The binder covers a face of small ribosomal subunit protein bS6 from Spirochaetaceae, where β-strands and a neighboring loop present hydrophobic side chains among charged ones. The binder is an antibody Fv. All structures and effects described here come from computation, and none is measured in an experiment.

Target sequence: MRTYEAACVFKAEEEKYQASREEVLKVLKELGAESIKEHDMAVRTLAYQIEGELQAHYLVFEFKMDPASAHQIEDRVKYFDDLLRILVTRQDD

Starting design: VH: EVQLVESGGGLVQPGGSLRLSCAASGFTLSSYLMHWVRQAPGKGLEWVAGIYAPSSYTYYADSVKGRFTISADTSKNTAYLQMNSLRAEDTAVYYCARENFSQGSPLDYWGQGTLVTVSS VL: DIQMTQSPSSLSASVGDRVTITCRASQFDILGPVAWYQQKPGKAPKLLIYGASNLQSGVPSRFSGSGSGTDFTLTISSLQPEDFATYYCQQSLFFRGTFGQGTKVEIK

Predicted complex (target, then binder):
């Protein structure tokens, strides 16, 4: 079990944000995430338009997970339409 | 007017500790990301750490992770950088800077810096 | 992490010259803001350009930014005496900032 962060960029529209946030959270739980914390980083203006979006809702999940499972997160969520970007990083060295 | 004032720099021996402060005025610290950026003598800018106080999210450059801790006291409108296990390569002017979400996240205001010298 | 490479490392120019500084990111990141900063000796950096091409309030119109993908440019259309400084580009990936190594603009 290692400490990870999943930095997520969601569409800013509230219903889409909440639904896609729950989808990512479900994937994290299915992959065995423990001690999940959420850091709401607010809606931000994007430097570039992404898929027609000028703003996005940034959220960081912090959790513990087995490294092999953590490597599957990005593939499991890559087709979520309302998740614009994700970056998974390990925090404990 | 927006102002950031760093303090707490000085001379310290290797392995020592130092705490920097960044007093903010003209805006509410809890409404922005706050960063520390350092510059070694004659060298370029190096990002060190950041904090978004409302979500308690902190993040660090690999070069300082485990040795430095960024924090904020929103009641004092002040950010801090606790620096432990200091090394000669940490010698630099330390700037605090504010990140503006509505401009695509540039560092729009900077303090004038505080010098940290790590020397035996 | 994104690496930012500025070119040139330094240049000499005369008042009135057109100056161009380039910045190349090691990878494309559509989320990363591109910003340019000016730093004079003994002073803190000052924001000039944000979002690759937007002029910060109070910055003279002789400064302009352009670029997309991995290649970005800062241009000073007619160099003034107060523009002799060091310039830095920056791009962020998920709150982590990366600066170019700087370009020093000196009087010829």
């Amino acid at each position: 079990m290692r400490t990870y962060e999943a930095a997520c960029v969601f569409k800013a529209e509230e219903e889409k944000y909440q639904a896609s946030r729950e989808e990512v959270l479900k994937v994290l739980k299915e992959l065995g995430a423990e001690s999940i914390k959420e850091h709401d980083m607010a809606v931000r203006t994007l430097a570039y338009q992404i898929e027609g979006e000028l703003q996005a809702h940034y959220l960081v999940f912090e959790f513990k997970m087995d490294p092999a499972s953590a490597h599957q997160i990005e593939d499991r969520v890559k087709y979520f339409d309302d998740l614009l970007r994700i970056l998974v990083t390990r925090q404990d060295d | 007017e927006v102002q950031l004032v760093e303090s707490g720099g000085g001379l310290v021996q290797p392995g020592g500790s130092l705490r920097l402060s960044c007093a903010a005025s003209g805006f509410t610290l809890s409404s922005y990301l706050m960063h520390w950026v350092r510059q070694a003598p004659g060298k370029g800018l190096e990002w060190v750490a950041g904090i978004y106080a409302p979500s308690s999210y902190t993040y660090y450059a690999d070069s300082v992770k485990g040795r430095f801790t960024i924090s904020a006291d929103t009641s004092k409108n002040t950010a801090y950088l606790q620096m432990n296990s200091l090394r000669a390569e940490d010698t630099a002017v330390y700037y605090c800077a504010r990140e503006n979400f509505s401009q695509g996240s540039p560092l729009d205001y900077w303090g004038q810096g505080t010098l940290v010298t790590v020397s035996s | 992490d994104i690496q930012m490479t500025q070119s040139p490392s330094s240049l000499s120019a005369s008042v009135g010259d057109r100056v161009t500084i380039t910045c190349r990111a090691s990878q494309f990141d559509i989320l990363g803001p591109v910003a340019w900063y000016q730093q004079k000796p003994g002073k803190a950096p000052k924001l000039l350009i944000y979002g690759a091409s937007n002029l910060q309030s109070g910055v003279p119109s002789r400064f302009s930014g352009s670029g997309s993908g991995t290649d970005f440019t800062l241009t000073i259309s007619s160099l003034q005496p107060e523009d002799f400084a060091t310039y830095y580009c920056q791009q962020s990936l998920f709150f982590r900032g990366t600066f170019g190594q700087g370009t020093k603009v000196e009087i010829k």

Numbering runs sequentially along each chain, without an antibody numbering scheme. Binder residues are marked VH or VL, and all others belong to the target. Each round modifies the current lead, initially the starting design, and is compared with it.

What do VH S56D/S102D and VL I30P/G97S do? VH S56 grazes H39, VH S102 grazes T45, VL I30 rests on Y48 and I50, and VL S97 replaces a glycine with no lasting contact.

Prediction: The set is predicted to strengthen binding and becomes the current lead. Both aspartates stay peripheral, VL S97 stays off the target, and VL P30 only brushes Y48, I50 and R85. The salt bridge from VH E99 to R44 and the backbone hydrogen bond from VH F101 to T45 disappear, so the contacts do not explain the gain.

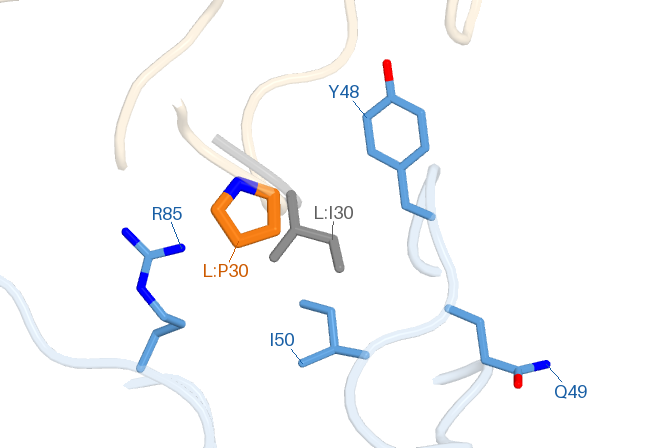
VL I30P near Y48, I50 and R85, with the old side chain gray, the new one orange and target residues blue. Dashes in these pictures mark polar contacts in a single prediction; only those that persist from model to model count as bonds in the text.

How does VH S55Y fare with VL L31Y/A52I/L93R? VH S55 hydrogen-bonds to H39 through backbone, VL L31 lies against V9, I50 and R85, VL A52 skims Y48, and VL L93 meets L87.

Prediction: These mutations are predicted to weaken binding severely. No reliable bound arrangement emerges. Every replacement is larger, so crowding is plausible, though no single culprit can be named.

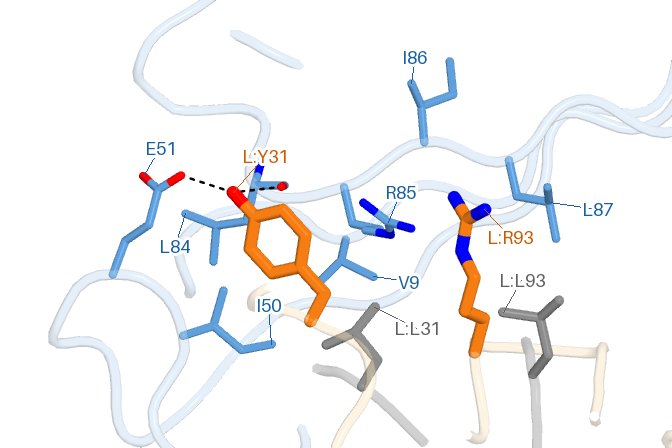
VL L31Y/L93R beside V9, I50, R85 and L87.

What about VH D56Y/G104R? VH D56, in CDR-H2, lightly touches H39, while VH G104, in CDR-H3, skims T45 and A47.

Prediction: The pair is expected to hurt. VH R104 lies along T45, L46 and A47 and hydrogen-bonds to the L46 backbone, while VH Y56 remains marginal. The added contacts may not repay the cost of burying part of a long, charged side chain.

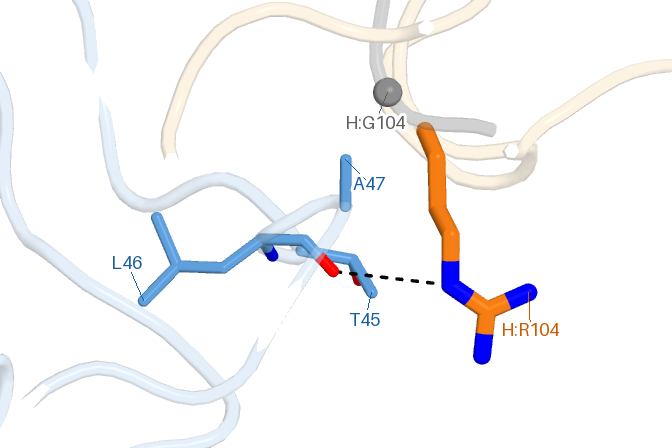
VH G104R beside T45, L46 and A47.

What happens with VH S55A/Y57A in CDR-H2? VH S55 sits against H39, and VH Y57 covers E5, H39, M41 and V60 and hydrogen-bonds to E5.

Prediction: This is predicted to impair binding. VH A55 keeps the backbone hydrogen bond, which needs no serine hydroxyl. VH A57 still meets H39 and M41 but cannot reach E5 or V60, the likelier source of the loss.

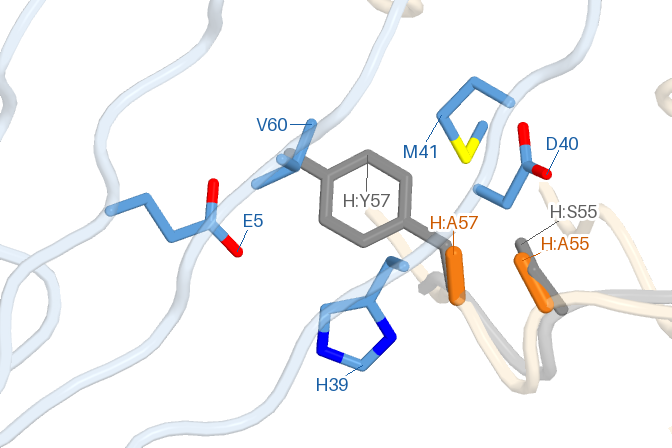
VH S55A/Y57A near E5, H39, M41 and V60.

And VH Y52F/Y57N? VH Y52 leans on M41, which VH Y57 also covers as it stretches to E5 and V60.

Prediction: The combination is predicted to be very harmful. VH F52 stays on M41, but VH N57 retains only H39, and VL L93 leaves L87. A short polar amide is probably a poor cover for the greasy surface of M41 and V60.

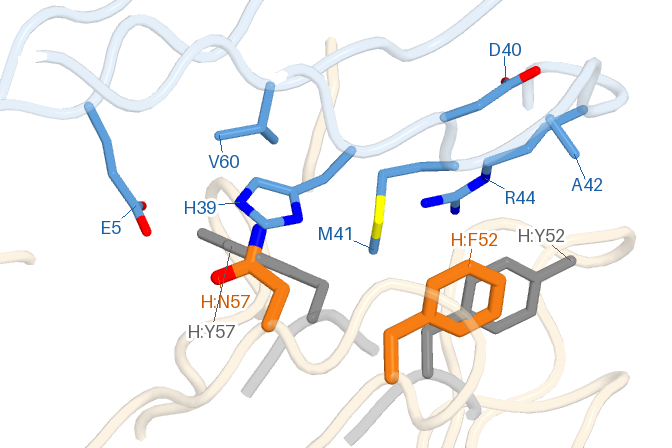
VH Y52F/Y57N near E5, H39, M41 and V60.

What follows from VH L33R/Y57L/G104Y with VL L31V? VH L33 brushes M41 and R44, VH Y57 spans E5 to V60, VH G104 skims T45 and A47, and VL L31 contacts V9, I50 and R85.

Prediction: Together they are expected to hurt badly. The model cannot place the antibody with confidence. An arginine close to R44 could be repelled, but the four effects cannot be separated.

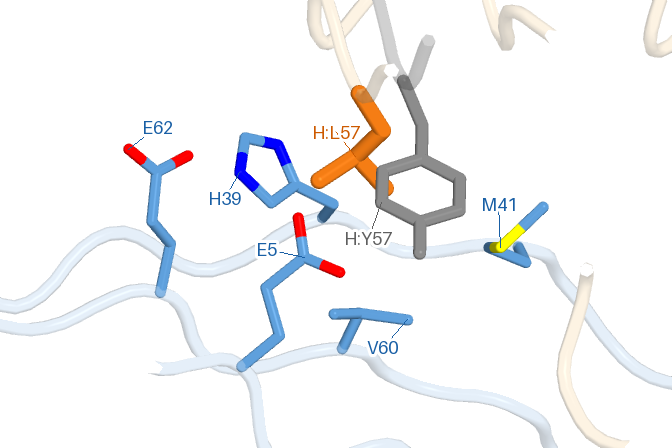
VH Y57L near E5, H39, M41 and V60.

How does VH Y52F/D56Y compare? VH Y52 rests on M41, and VH D56 just reaches H39.

Prediction: It is predicted to weaken binding. Contacts are essentially unchanged and offer no explanation. VH D56Y also features in round 3, which casts suspicion on it without isolating it.

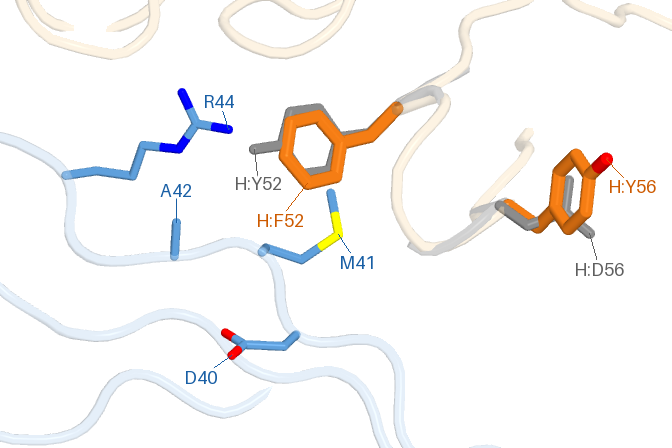
VH Y52F/D56Y near D40, M41, A42 and R44.

What does VH L33N/D56Q/F101E/G104S bring? VH F101 lies against R44. The others touch lightly: VH L33 at M41 and R44, VH D56 at H39, and VH G104 at T45 and A47.

Prediction: The set is predicted to impair binding greatly. VH E101 and VH E99 both form salt bridges with R44, and VH S104 meets A47. However, VH S55 loses its hydrogen bond to H39, and VL L93 leaves L87. Exposed charge pairs may be a poor exchange for an aromatic ring against arginine.

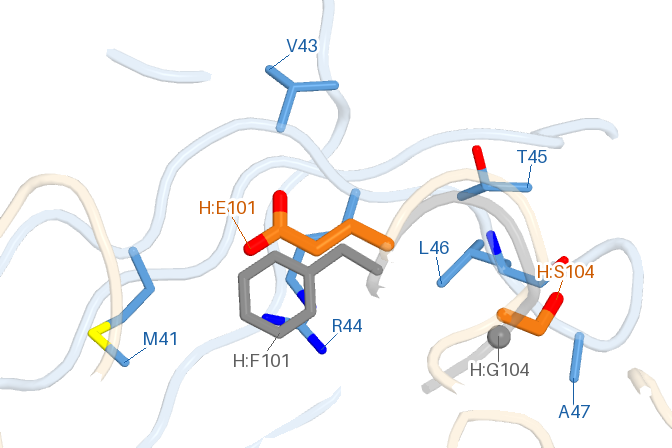
VH F101E/G104S near R44, T45 and A47.

What is the effect of VH Y52E/S55N/F101W with VL F95H? VH Y52 contacts M41, VH S55 contacts H39, VH F101 contacts R44, and VL F95 covers M41, Y58 and V60.

Prediction: They are predicted to be severely harmful, and no dependable complex is found. Replacing two aromatic neighbors of M41 with more polar residues may undermine the hydrophobic center, although the other mutations could contribute.

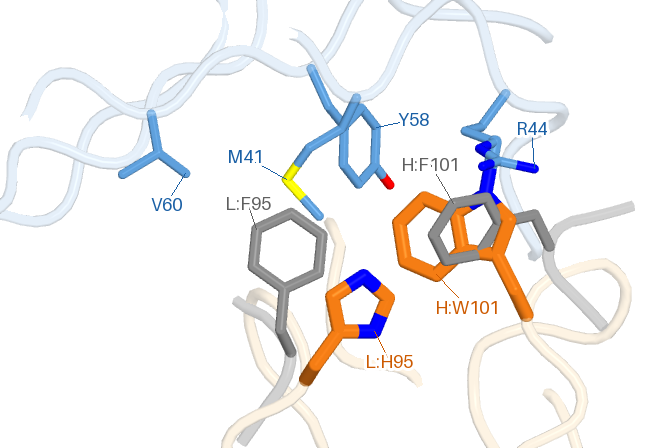
VH F101W and VL F95H near M41, R44, Y58 and V60.

What about VL G32A/P33N in CDR-L1? VL G32 makes no lasting contact, and VL P33 sits against A47.

Prediction: The pair is predicted to improve binding and is carried forward. VL A32 brushes A47 and Y48, and VL N33 keeps the A47 contact. VL F94 gains Y58, VL F95 gains R44, and the salt bridge from VH E99 to R44 returns, though VL L93 leaves L87. The altered loop may let neighboring loops sit better.

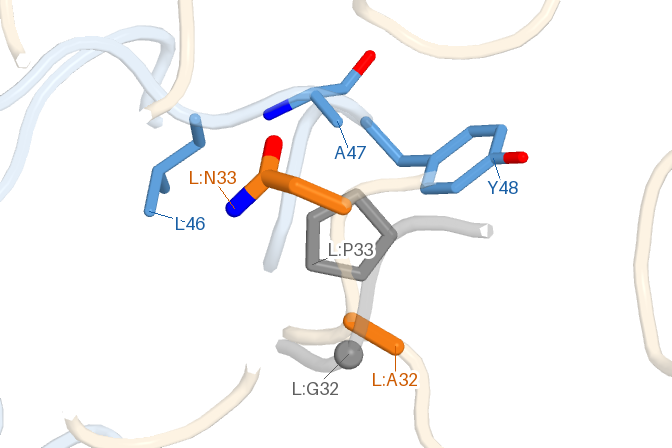
VL G32A/P33N beside L46, A47 and Y48.

How does VL L31I/N33L fare in the same loop? VL L31 now contacts I50 and R85, and VL N33 contacts A47.

Prediction: This is expected to hurt. VL I31 keeps the same partners, VL L33 shifts to Y48, and VL P30 settles against R85, but VL F94 loses Y58. That loss may outweigh the local gains.

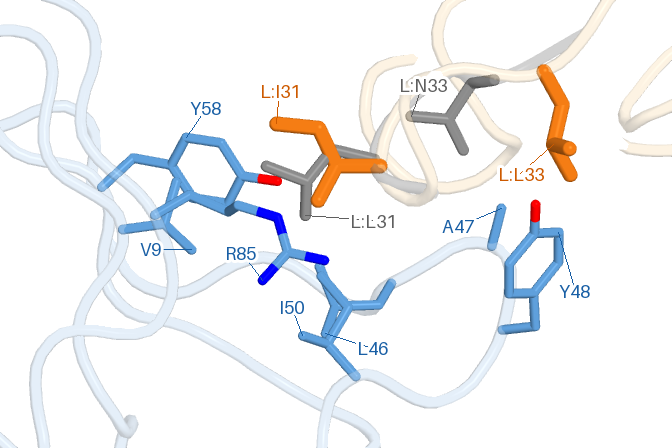
VL L31I/N33L near A47, Y48, I50 and R85.

What happens with VH Y52I/D102H? VH Y52 lies on M41, and VH D102 now hydrogen-bonds to T45 through backbone.

Prediction: The pair is predicted to weaken binding sharply. Both contacts survive, but VH S55 loses D40 and its hydrogen bond to H39, and VH Y57 leaves M41. A branched side chain in place of a flat ring may unsettle CDR-H2, though the histidine could share responsibility.

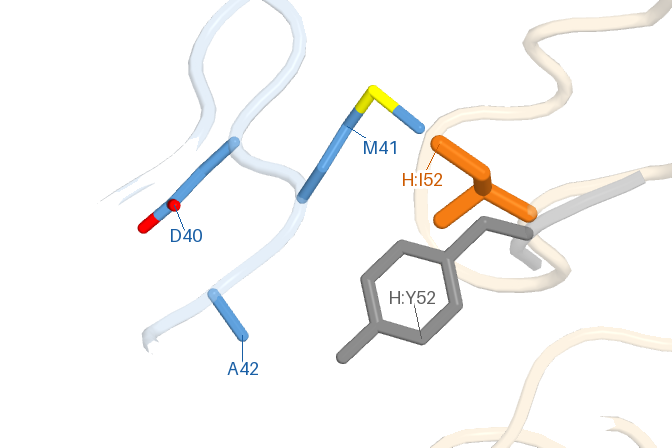
VH Y52I beside D40, M41 and A42.

And VH L33A/G104P? VH L33, in CDR-H1, grazes M41 and R44, while VH G104 grazes T45.

Prediction: These mutations are predicted to be helpful and join the current lead. VH A33 withdraws from the target, and VH P104 nestles against T45 and A47. VH Y52 gains A42 and VH F101 recovers its backbone hydrogen bond with T45, while VL N33 leaves A47. Proline may steady CDR-H3 and alanine may make room, but neither is tested alone.

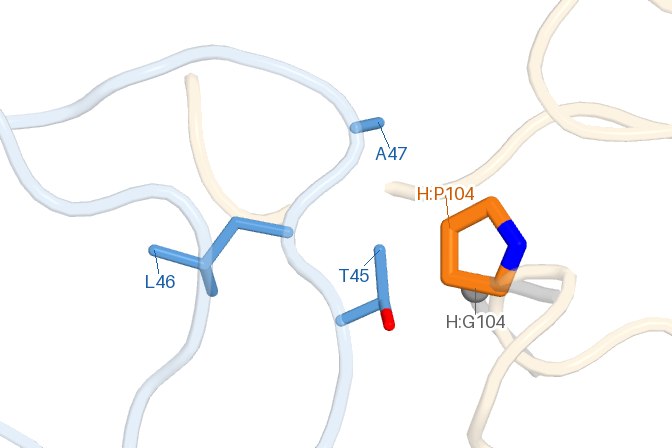
VH G104P beside T45, L46 and A47.

What does VH Y52F/Y57M do? VH Y52 now touches M41 and A42. VH Y57 still covers H39, M41 and V60 and hydrogen-bonds to E5.

Prediction: The pair is predicted to be harmless but no gain, so the current lead stands. VH F52 keeps both partners, and VH M57 keeps all but E5. VH P104 gains L46, while VL F28 and VL G69 lose their hold on Y48. Hydrophobic reach across M41 and V60 seems to matter more than the bond to E5.

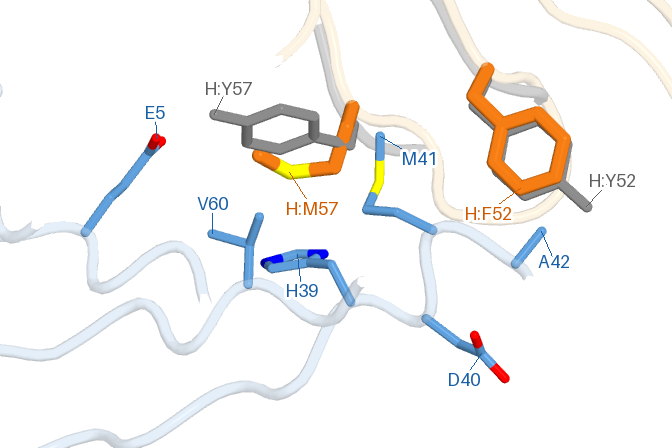
VH Y52F/Y57M near E5, M41, A42 and V60.

How does VH S55N/Y57Q compare? VH S55 lies against H39 and D40, with a backbone hydrogen bond to H39, and VH Y57 extends to E5, M41 and V60.

Prediction: This is predicted to impair binding heavily. VH N55 hydrogen-bonds to the D40 backbone and VH Q57 to H39, but the contacts with E5 and V60 vanish. VH Y52 loses A42, and VL F28 and VL G69 release Y48. The new polar bonds apparently cannot replace the lost hydrophobic coverage.

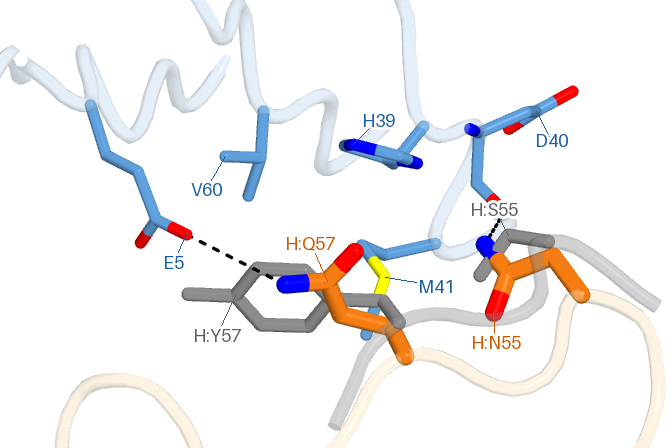
VH S55N/Y57Q near E5, H39, D40 and V60.

The best design overall comes from round 13. It carries VH L33A/S56D/S102D/G104P and VL I30P/G32A/P33N/G97S, has a confidently modelled interface, and is predicted to bind far more strongly than the starting design.

Final design: VH: EVQLVESGGGLVQPGGSLRLSCAASGFTLSSYAMHWVRQAPGKGLEWVAGIYAPSDYTYYADSVKGRFTISADTSKNTAYLQMNSLRAEDTAVYYCARENFDQPSPLDYWGQGTLVTVSS VL: DIQMTQSPSSLSASVGDRVTITCRASQFDPLANVAWYQQKPGKAPKLLIYGASNLQSGVPSRFSGSGSGTDFTLTISSLQPEDFATYYCQQSLFFRSTFGQGTKVEIK

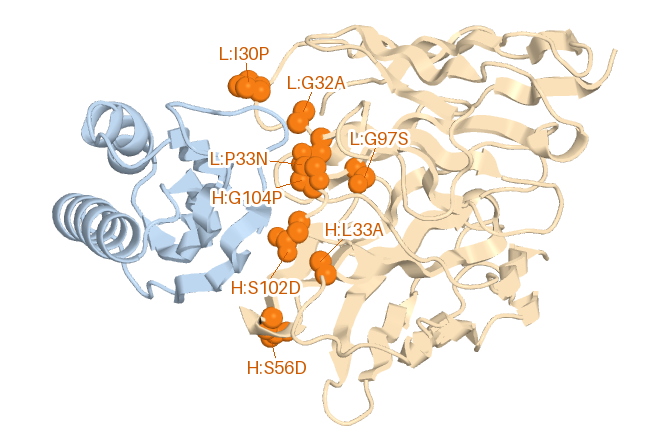
The whole final complex, with the target pale blue, the binder pale orange and side chains that differ from the start as orange spheres.

What, then, does this target want? The predictions favor hydrophobic cover on its strands: VL F94 over A7, V9, Y58 and L87, VL F95 over M41, Y58 and V60, and VL L31 against V9 and I50. VH 52 suits an aromatic ring on M41 and A42. VH 57 suits tyrosine or methionine reaching V60, although length alone is no guarantee, as glutamine shows.

Around this center, the predictions favor a small VH 55 with its backbone bond to H39, and VH F101 against R44 with its backbone bonded to T45. Acidic VH E99 and VL D29 pair with R44 and R85. Compact VH P104 fits T45 and A47, while VL F28, VL S68 and VL G69 hold Y48.

The predictions disfavor short or polar residues at VH 57, tyrosine at VH 56, and trading the central aromatics for polar groups. Extra hydrogen bonds or salt bridges do not guarantee a gain. Since every round combines mutations, these preferences for individual positions remain inferences.